# Substitutions in a minibinder against a YCII-related protein

The target was a bacterial YCII-related domain-containing protein.

Target sequence: MYLFLVNYKKPLEEVEKNLEAHRAYLDKYYSLKKFIFSGRRNPRTGGCILCNASNEAEVKAIIKEDPFYFKGIADYEILDISLTKYAAGFEKFL

Starting binder sequence: SYERIEEVAQRLHDFLEENGFSEELETFEFHQGRSTRAIARLRASGGKDEDAAIILEIALSTFRSLGDRVKSAEFEALLAELEAAR

Here is the predicted structure of the unmutated complex.
């Protein structure tokens, strides 16, 4: 299981101009059942994405498709996590 | 051409529907709608709308990923026509 921290490198004006394309990317990976949730951090310095991928190579390929990434709007930090406990019902995403 | 993309996408849609790929069809329809709007923007801008071009490519890549799950020679042939049209 991988948690992405999406860190903005550009002003929010530039982030907002690219949100529609970024959301299309998110929706692709929701449709493929790779993304579980995404959210905006507070303060608004970036976002996060929980990704159910098999390995680091797959994760890197997924990240490279994000318009925020390939247009230099954001960097990604990747946290490889092993789930030890979770709320009842979360199993449907595993 | 955009017209050919739309024609082949309709044939891909019909294939999924006729063969009972319900989950894949729902995904396809969602991204087909997004691609249709992106094509309209590209036509209006003479192909200059970079964000619409990115959105279209994302929809087309989603259709390719669906093909890996459908695993049908007919569906793969239609995907190849779609890829040639872009």
């Amino acid at each position: 299981m991988y948690l992405f921290l999406v860190n903005y490198k550009k002003p929010l004006e530039e982030v907002e101009k690219n949100l529609e394309a970024h959301r299309a990317y998110l929706d692709k990976y929701y449709s493929l059942k790779k993304f579980i949730f995404s959210g905006r951090r507070n303060p608004r310095t970036g976002g996060c994405i929980l990704c159910n991928a098999s390995n680091e190579a797959e994760v890197k390929a997924i990240i490279k498709e994000d318009p925020f990434y390939f247009k230099g709007i954001a960097d990604y930090e990747i946290l490889d996590i092993s789930l030890t406990k979770y709320a009842a019902g979360f199993e449907k995403f595993l | 051409s955009y017209e050919r993309i739309e024609e082949v996408a309709q044939r891909l849609h019909d294939f999924l529907e006729e063969n009972g790929f319900s989950e894949e069809l729902e995904t396809f329809e969602f991204h087909q709608g997004r691609s249709t709007r992106a094509i309209a923007r590209l036509r209006a801008s003479g192909g200059k709308d970079e964000d619409a071009a990115i959105i279209l490519e994302i929809a087309l890549s989603t259709f390719r990923s669906l093909g890996d799950r459908v695993k049908s020679a007919e569906f793969e042939a239609l995907l190849a026509e779609l890829e040639a049209a872009r």

All structures here, and the binding outcomes drawn from them, were computed rather than measured.

## Candidate 1: E23->Q

The E23->Q variant was predicted to bind the target far worse than the starting design. E23, on the binder's helix 2, had formed a salt bridge with target K33. Glutamine has a similar size but no charge, and the variant could not be placed reliably on the target, suggesting that the negative charge mattered. The starting design remained the current lead.

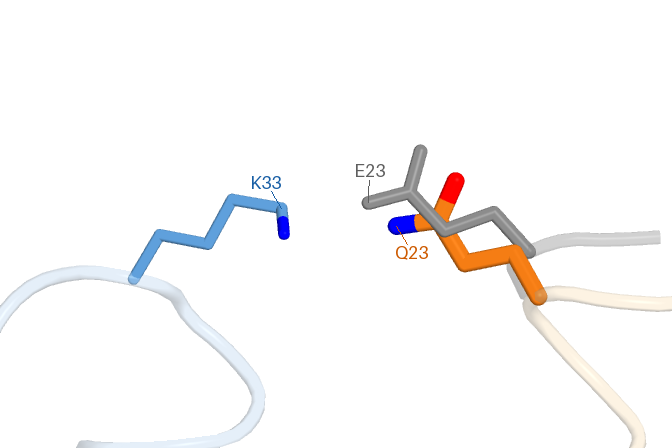
E23->Q beside target K33, with the old side chain in gray, the new one in orange and the target in blue. Each close-up shows one of several predicted models, with close polar atoms joined by dashes; some don't hold up in repeat predictions, and the text doesn't count them.

## Candidate 2: E23->K and R41->Y

With E23->K and R41->Y applied, predicted binding fell sharply. These helix 2 residues had formed salt bridges with target K33 and E20, respectively. Neither replacement could keep its charge pairing, and no dependable binding mode emerged. The damage could not be divided between the substitutions, and both were dropped.

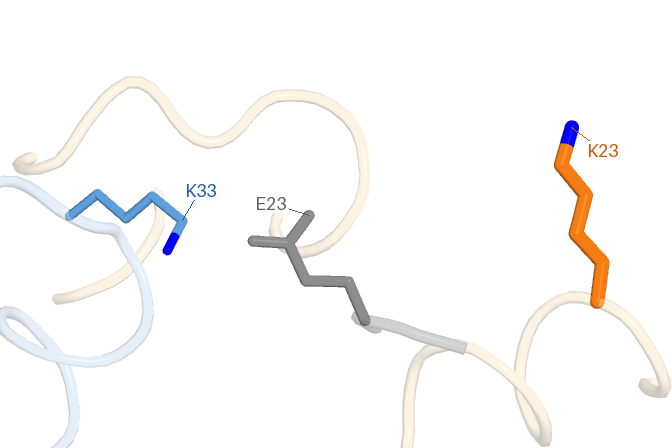
E23->K near target K33, with the variant laid onto the earlier design's pose.

## Candidate 3: T27->A

Relative to the current lead, T27->A made the modelled interaction stronger. This helix 2 position only grazed target S31 before and after, but nearby binder H31 gained a hydrogen bond to the backbone of target D27. Alanine is smaller than threonine and suits helices better, which may have helped this stretch settle against the target. The candidate became the current lead.

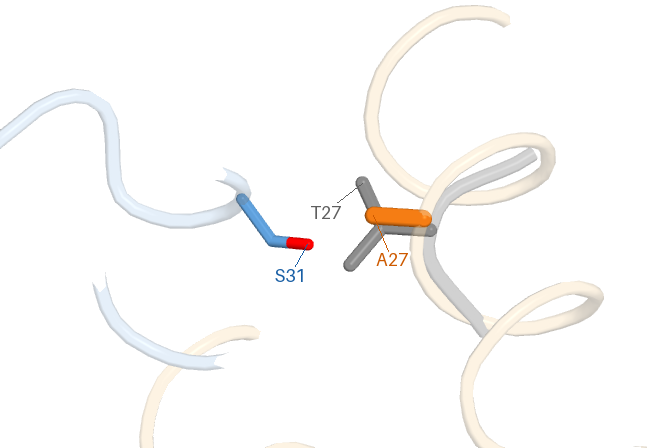
T27->A beside target S31.

## Candidate 4: R34->Y

The R34->Y variant was expected to bind less tightly than the current lead. On helix 2, R34 had rested against target A24 and formed a salt bridge with target D27. Tyrosine touched both and hydrogen-bonded to D27, while binder I55 lost its contact with A24. In this design, the neutral ring apparently did not make up for those losses, so arginine stayed.

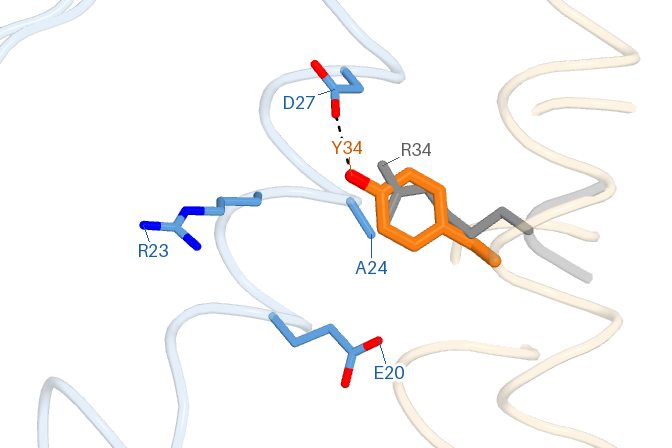
R34->Y with target E20, R23, A24 and D27.

## Candidate 5: E23->R

The E23->R variant bound far worse in the prediction and was discarded. In the current lead, this helix 2 glutamate only brushed target K33, yet arginine left the binder without a credible placement. So slight a contact does not explain the loss, although every replacement that removed this negative charge had fared similarly.

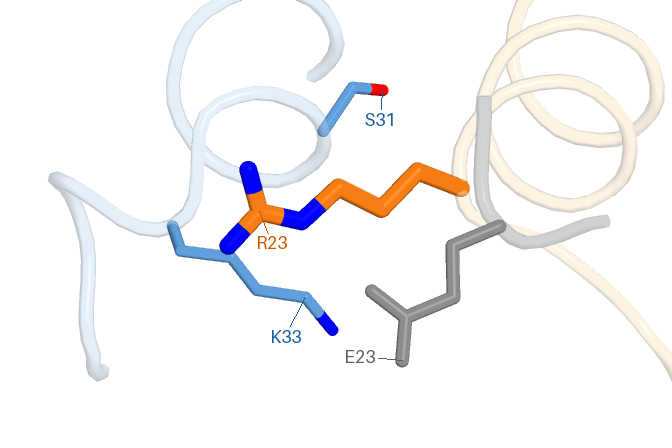
E23->R with target S31 and K33.

## Candidate 6: I55->K

When I55->K was applied, computed binding stayed about flat. I55, on helix 3, had lain against target E20, A21 and A24. Lysine kept the first two contacts and formed a salt bridge with E20, while binder R41 lost its own bridge to that residue.

Elsewhere, target K71 switched its salt bridge from binder D51 to E50, and D51 sat near the like charge of target E20. Binder R69 gained contact with target K33, and binder H31 lost its bond to the target backbone. The gains and losses seemed to cancel, and the substitution was not kept.

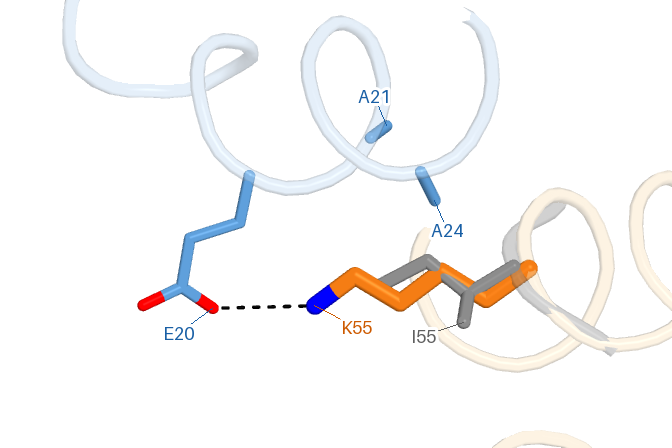
I55->K with target E20, A21 and A24.

## Candidate 7: S35->A and R69->Q

Together, S35->A and R69->Q strengthened the predicted interaction. Position 35, on helix 2, had no lasting target contact with either side chain. Position 69, on helix 3, went from none to a light touch on target L32, and binder R34 gained packing against target D27. Alanine may have steadied the helix beside R34, but neither substitution was tested alone. Both entered the current lead.

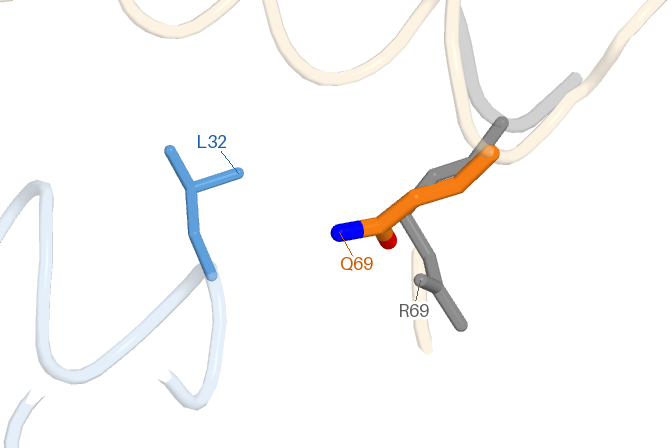
R69->Q beside target L32.

## Candidate 8: S65->D and E83->D

The variant with S65->D and E83->D was expected to bind about as well as the current lead. On helix 3, aspartate kept serine's contact with target L32 and added a salt bridge to target K28. It also approached the negative target E65, so repulsion may have offset the attraction. Position 83, on helix 4, stayed out of the interface. Neither substitution was retained.

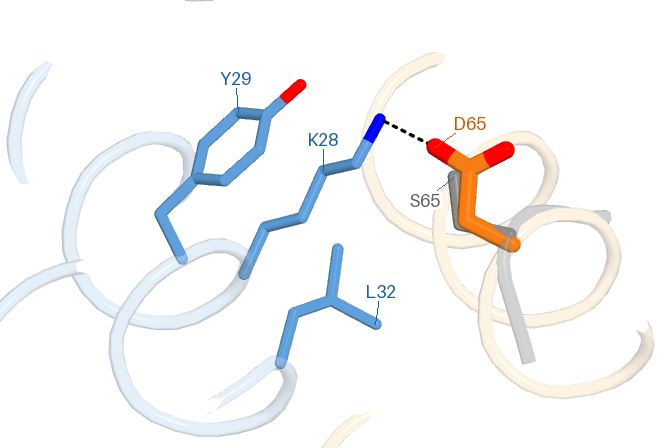
S65->D with target K28, Y29 and L32.

## Candidate 9: R34->Y

Tried on the updated lead, R34->Y was predicted to bind the target about as well. Tyrosine again exchanged the salt bridge to target D27 for a hydrogen bond while lying against A24 and D27. This time binder I55 lost no contact, which may explain the difference from candidate 4: the cost of a substitution can depend on the surrounding design. With nothing gained, R34 stayed.

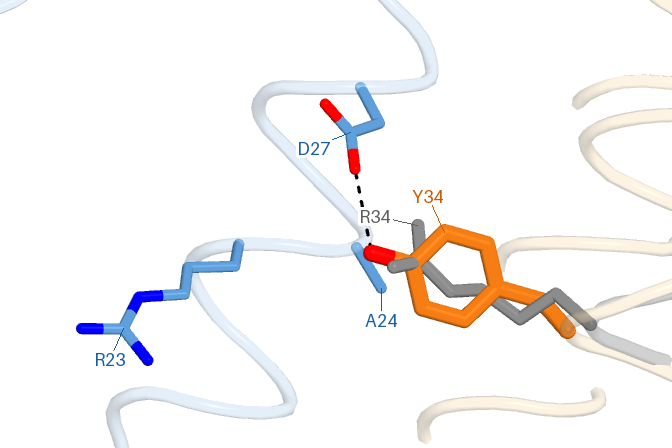
R34->Y with target R23, A24 and D27.

## Candidate 10: I58->F

With I58->F in the binder, modelled binding dropped steeply. I58, on helix 3, had nestled among target A24, Y25 and K28. Phenylalanine reached these plus target E65 and P67, but binder H31, R34 and I55 lost packing against target K28, D27 and A21, respectively. The larger ring probably propped the surfaces apart, gaining contacts at its neighbours' expense. Isoleucine was kept.

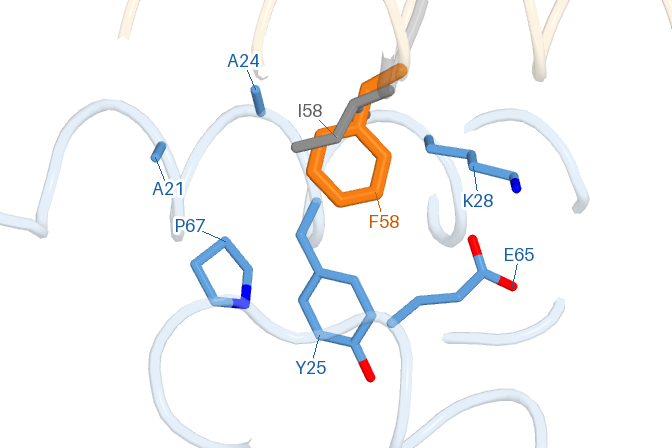
I58->F among target A21, A24, Y25, K28, E65 and P67.

## Candidate 11: D51->N and R64->E

Compared with the current lead, D51->N and R64->E made the computed interaction stronger. Both lay on helix 3. D51 had only skimmed target K17, N18 and K71, whereas asparagine hydrogen-bonded to the backbone of K17, and binder I54 gained packing against target P67.

Unlike aspartate, asparagine can donate a hydrogen bond, which may suit this spot. Position 64 made no steady contact in either form, but its charge reversal could also have contributed. The pair was carried forward.

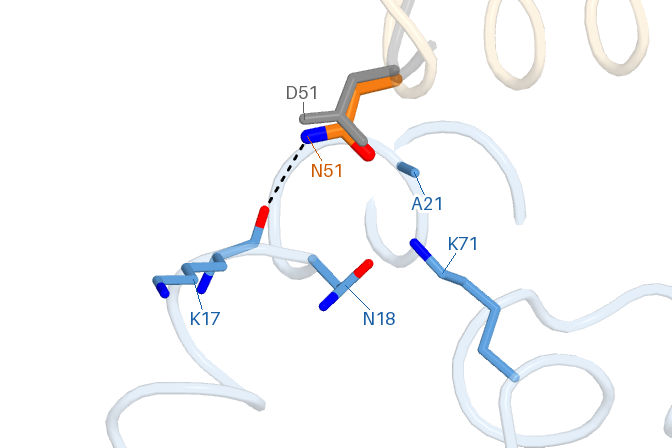
D51->N with target K17, N18, A21 and K71.

## Candidate 12: D68->E and F75->Y

The variant carrying D68->E and F75->Y was expected to hold the target about as tightly as the current lead. Neither position 68 on helix 3 nor position 75 on helix 4 engaged the target consistently, before or after. Binder I54 picked up a contact with target A21 to no evident benefit, and these conservative substitutions were left behind.

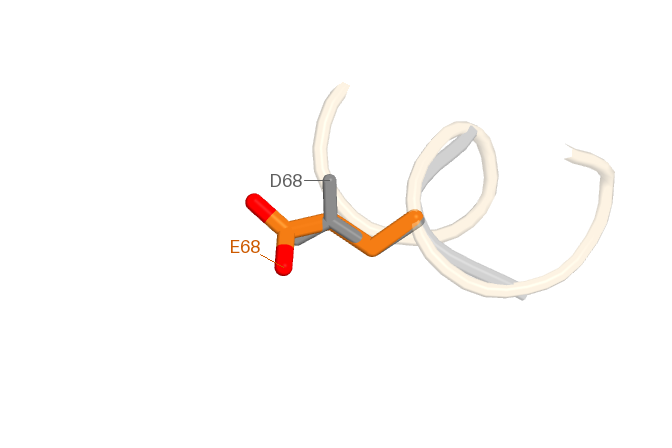
D68->E, with no target residue close enough to be drawn.

## Candidate 13: I58->D and T62->Q

The I58->D and T62->Q variant was predicted to bind far worse. On helix 3, I58 had fitted against target A24, Y25 and K28, with T62 also leaning on K28. The variant gave no trustworthy complex. Burying a charge in place of a hydrophobic side chain is usually costly, making aspartate a plausible cause, though the glutamine may have shared the blame. Both were rejected.

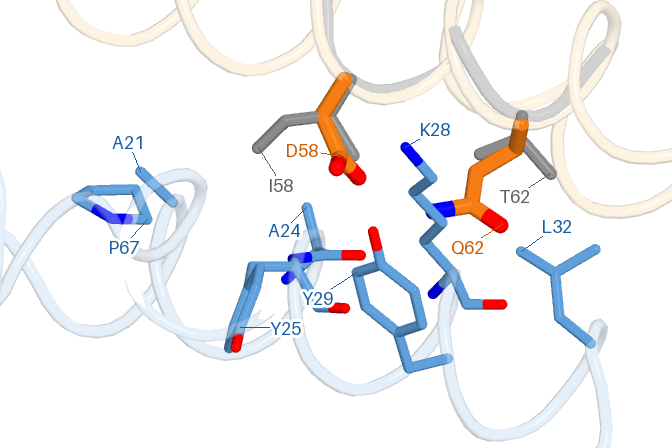
I58->D and T62->Q laid onto the earlier design's pose, with target A21, A24, Y25, K28, Y29, L32 and P67.

## Candidate 14: H31->Y and S61->H

Once H31->Y and S61->H were applied, predicted binding went far down. H31 on helix 2 had touched target D27 and K28 and hydrogen-bonded to target S31, while S61 on helix 3 had hydrogen-bonded to K28. Two larger side chains may have crowded that lysine, but the variant's placement was too uncertain to tell. The current lead was unchanged.

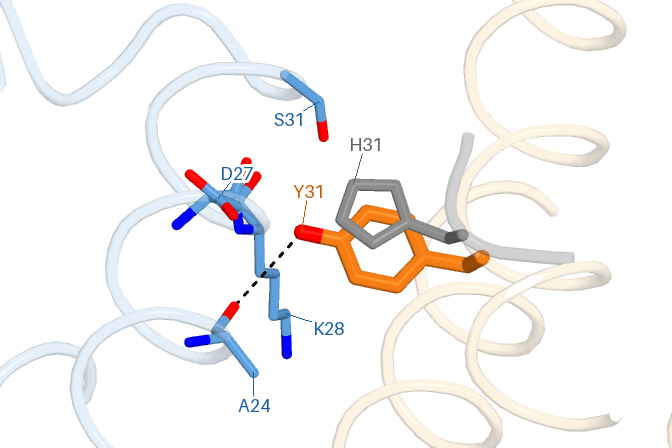
H31->Y with target A24, D27, K28 and S31.

## Candidate 15: E23->D and E50->D

E23->D and E50->D left the modelled interaction about as strong as before. Shortening these acids removed a glancing contact with target K33 at position 23 and a salt bridge to target K71 at position 50, on helix 3. Neither contact therefore seemed essential. Aspartate was the only tolerated replacement for E23, pointing to charge rather than a particular contact. The pair was not adopted.

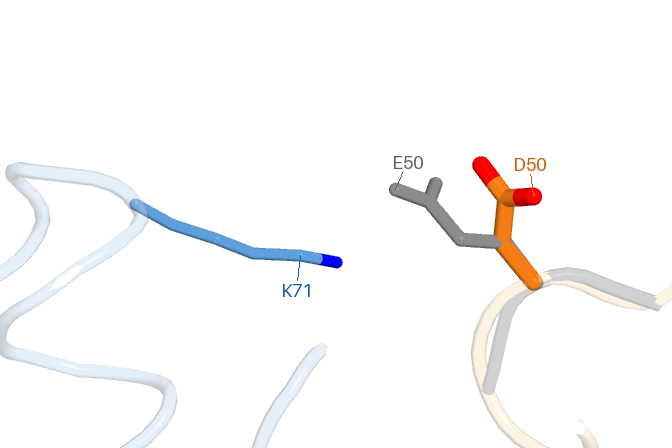
E50->D near target K71.

## Candidate 16: H31->F and R34->I

The variant with H31->F and R34->I was expected to bind less tightly than the current lead. Phenylalanine preserved histidine's packing against target D27 and K28 but could not hydrogen-bond to target S31. Isoleucine lost arginine's contacts with target A24 and D27, including the salt bridge. This face of helix 2 appeared to need polar groups, although the two effects were not separated. Neither substitution was kept.

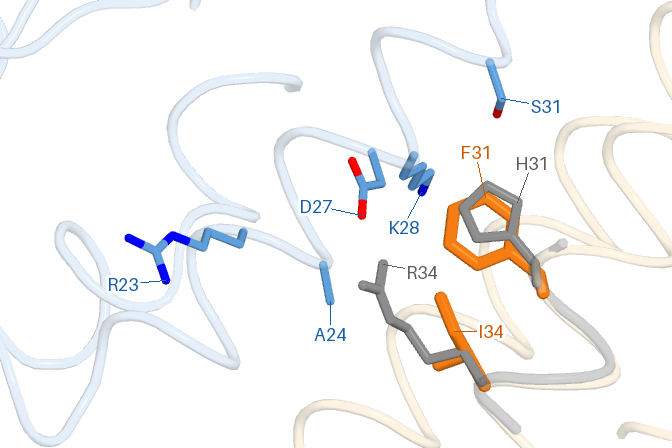
H31->F and R34->I with target R23, A24, D27, K28 and S31.

## Candidate 17: F30->Y and E50->K

The F30->Y and E50->K variant was computed to bind worse. On helix 2, tyrosine kept phenylalanine's contact with target D27 and added a hydrogen bond to it. On helix 3, lysine lost the salt bridge to target K71, and binder I54 came away from target P67. Candidate 15 had lost that bridge without clear cost, so the new positive charge, the lost packing or the tyrosine may have been responsible. The pair was dropped.

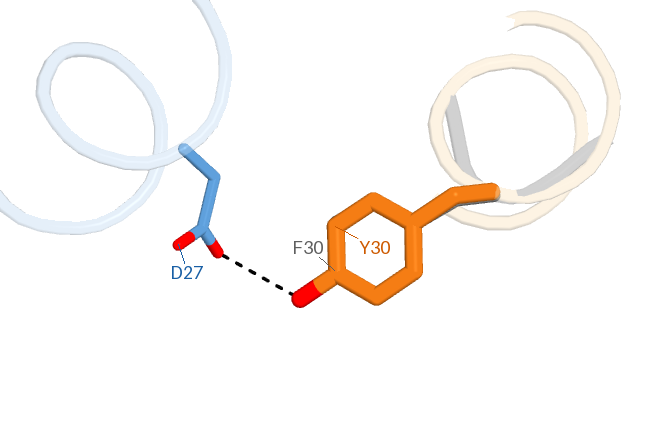
F30->Y beside target D27.

## The final design and what the target wants

The best design was candidate 11, which carried T27->A, S35->A, D51->N, R64->E and R69->Q. It was predicted to bind far better than the starting design, with a confidently modelled interface.

Final sequence: SYERIEEVAQRLHDFLEENGFSEELEAFEFHQGRATRAIARLRASGGKDENAAIILEIALSTFESLGDQVKSAEFEALLAELEAAR

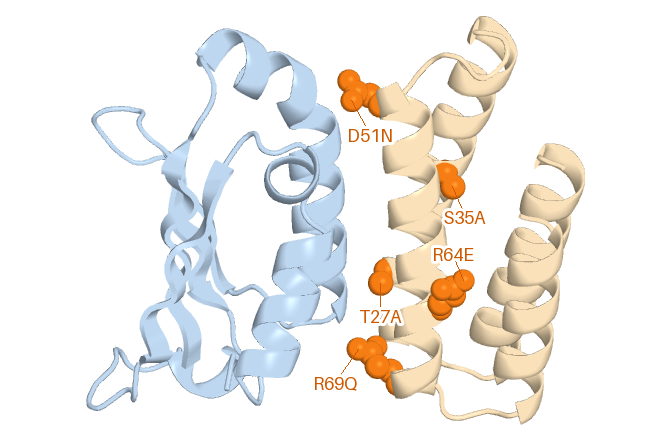
The final complex, with the target in pale blue, the binder in pale orange and side chains that differ from the start as orange spheres.

On the binder's helix 3, the predictions favored a hydrophobic strip: I54 against target P67 and F70, I55 against E20, A21 and A24, and I58 against A24, Y25 and K28. Position 58 seemed to need a medium-sized nonpolar side chain, whereas 55 also accepted lysine. Around this strip, binder N51 bonded to the backbone of target K17, binder S61 and T62 held target K28, and binder S65 and L66 covered target L32.

On helix 2, they favored side chains that combine packing with polar bonds. Binder H31 bonded to target S31, and binder R34 paired with target D27, beside the ring of binder F30. Salt bridges from binder R41 to target E20 and from binder E50 to target K71 completed the interface, though each was lost in a candidate that held level.

Overall, the predictions favored keeping an acid at binder position 23 and refining the margins of the interface, where the gains arose. They argued against a bulky ring at 58 and, on the less direct evidence of paired substitutions, against a charge at 58, larger residues at 31 and 61, or purely nonpolar ones at 31 and 34.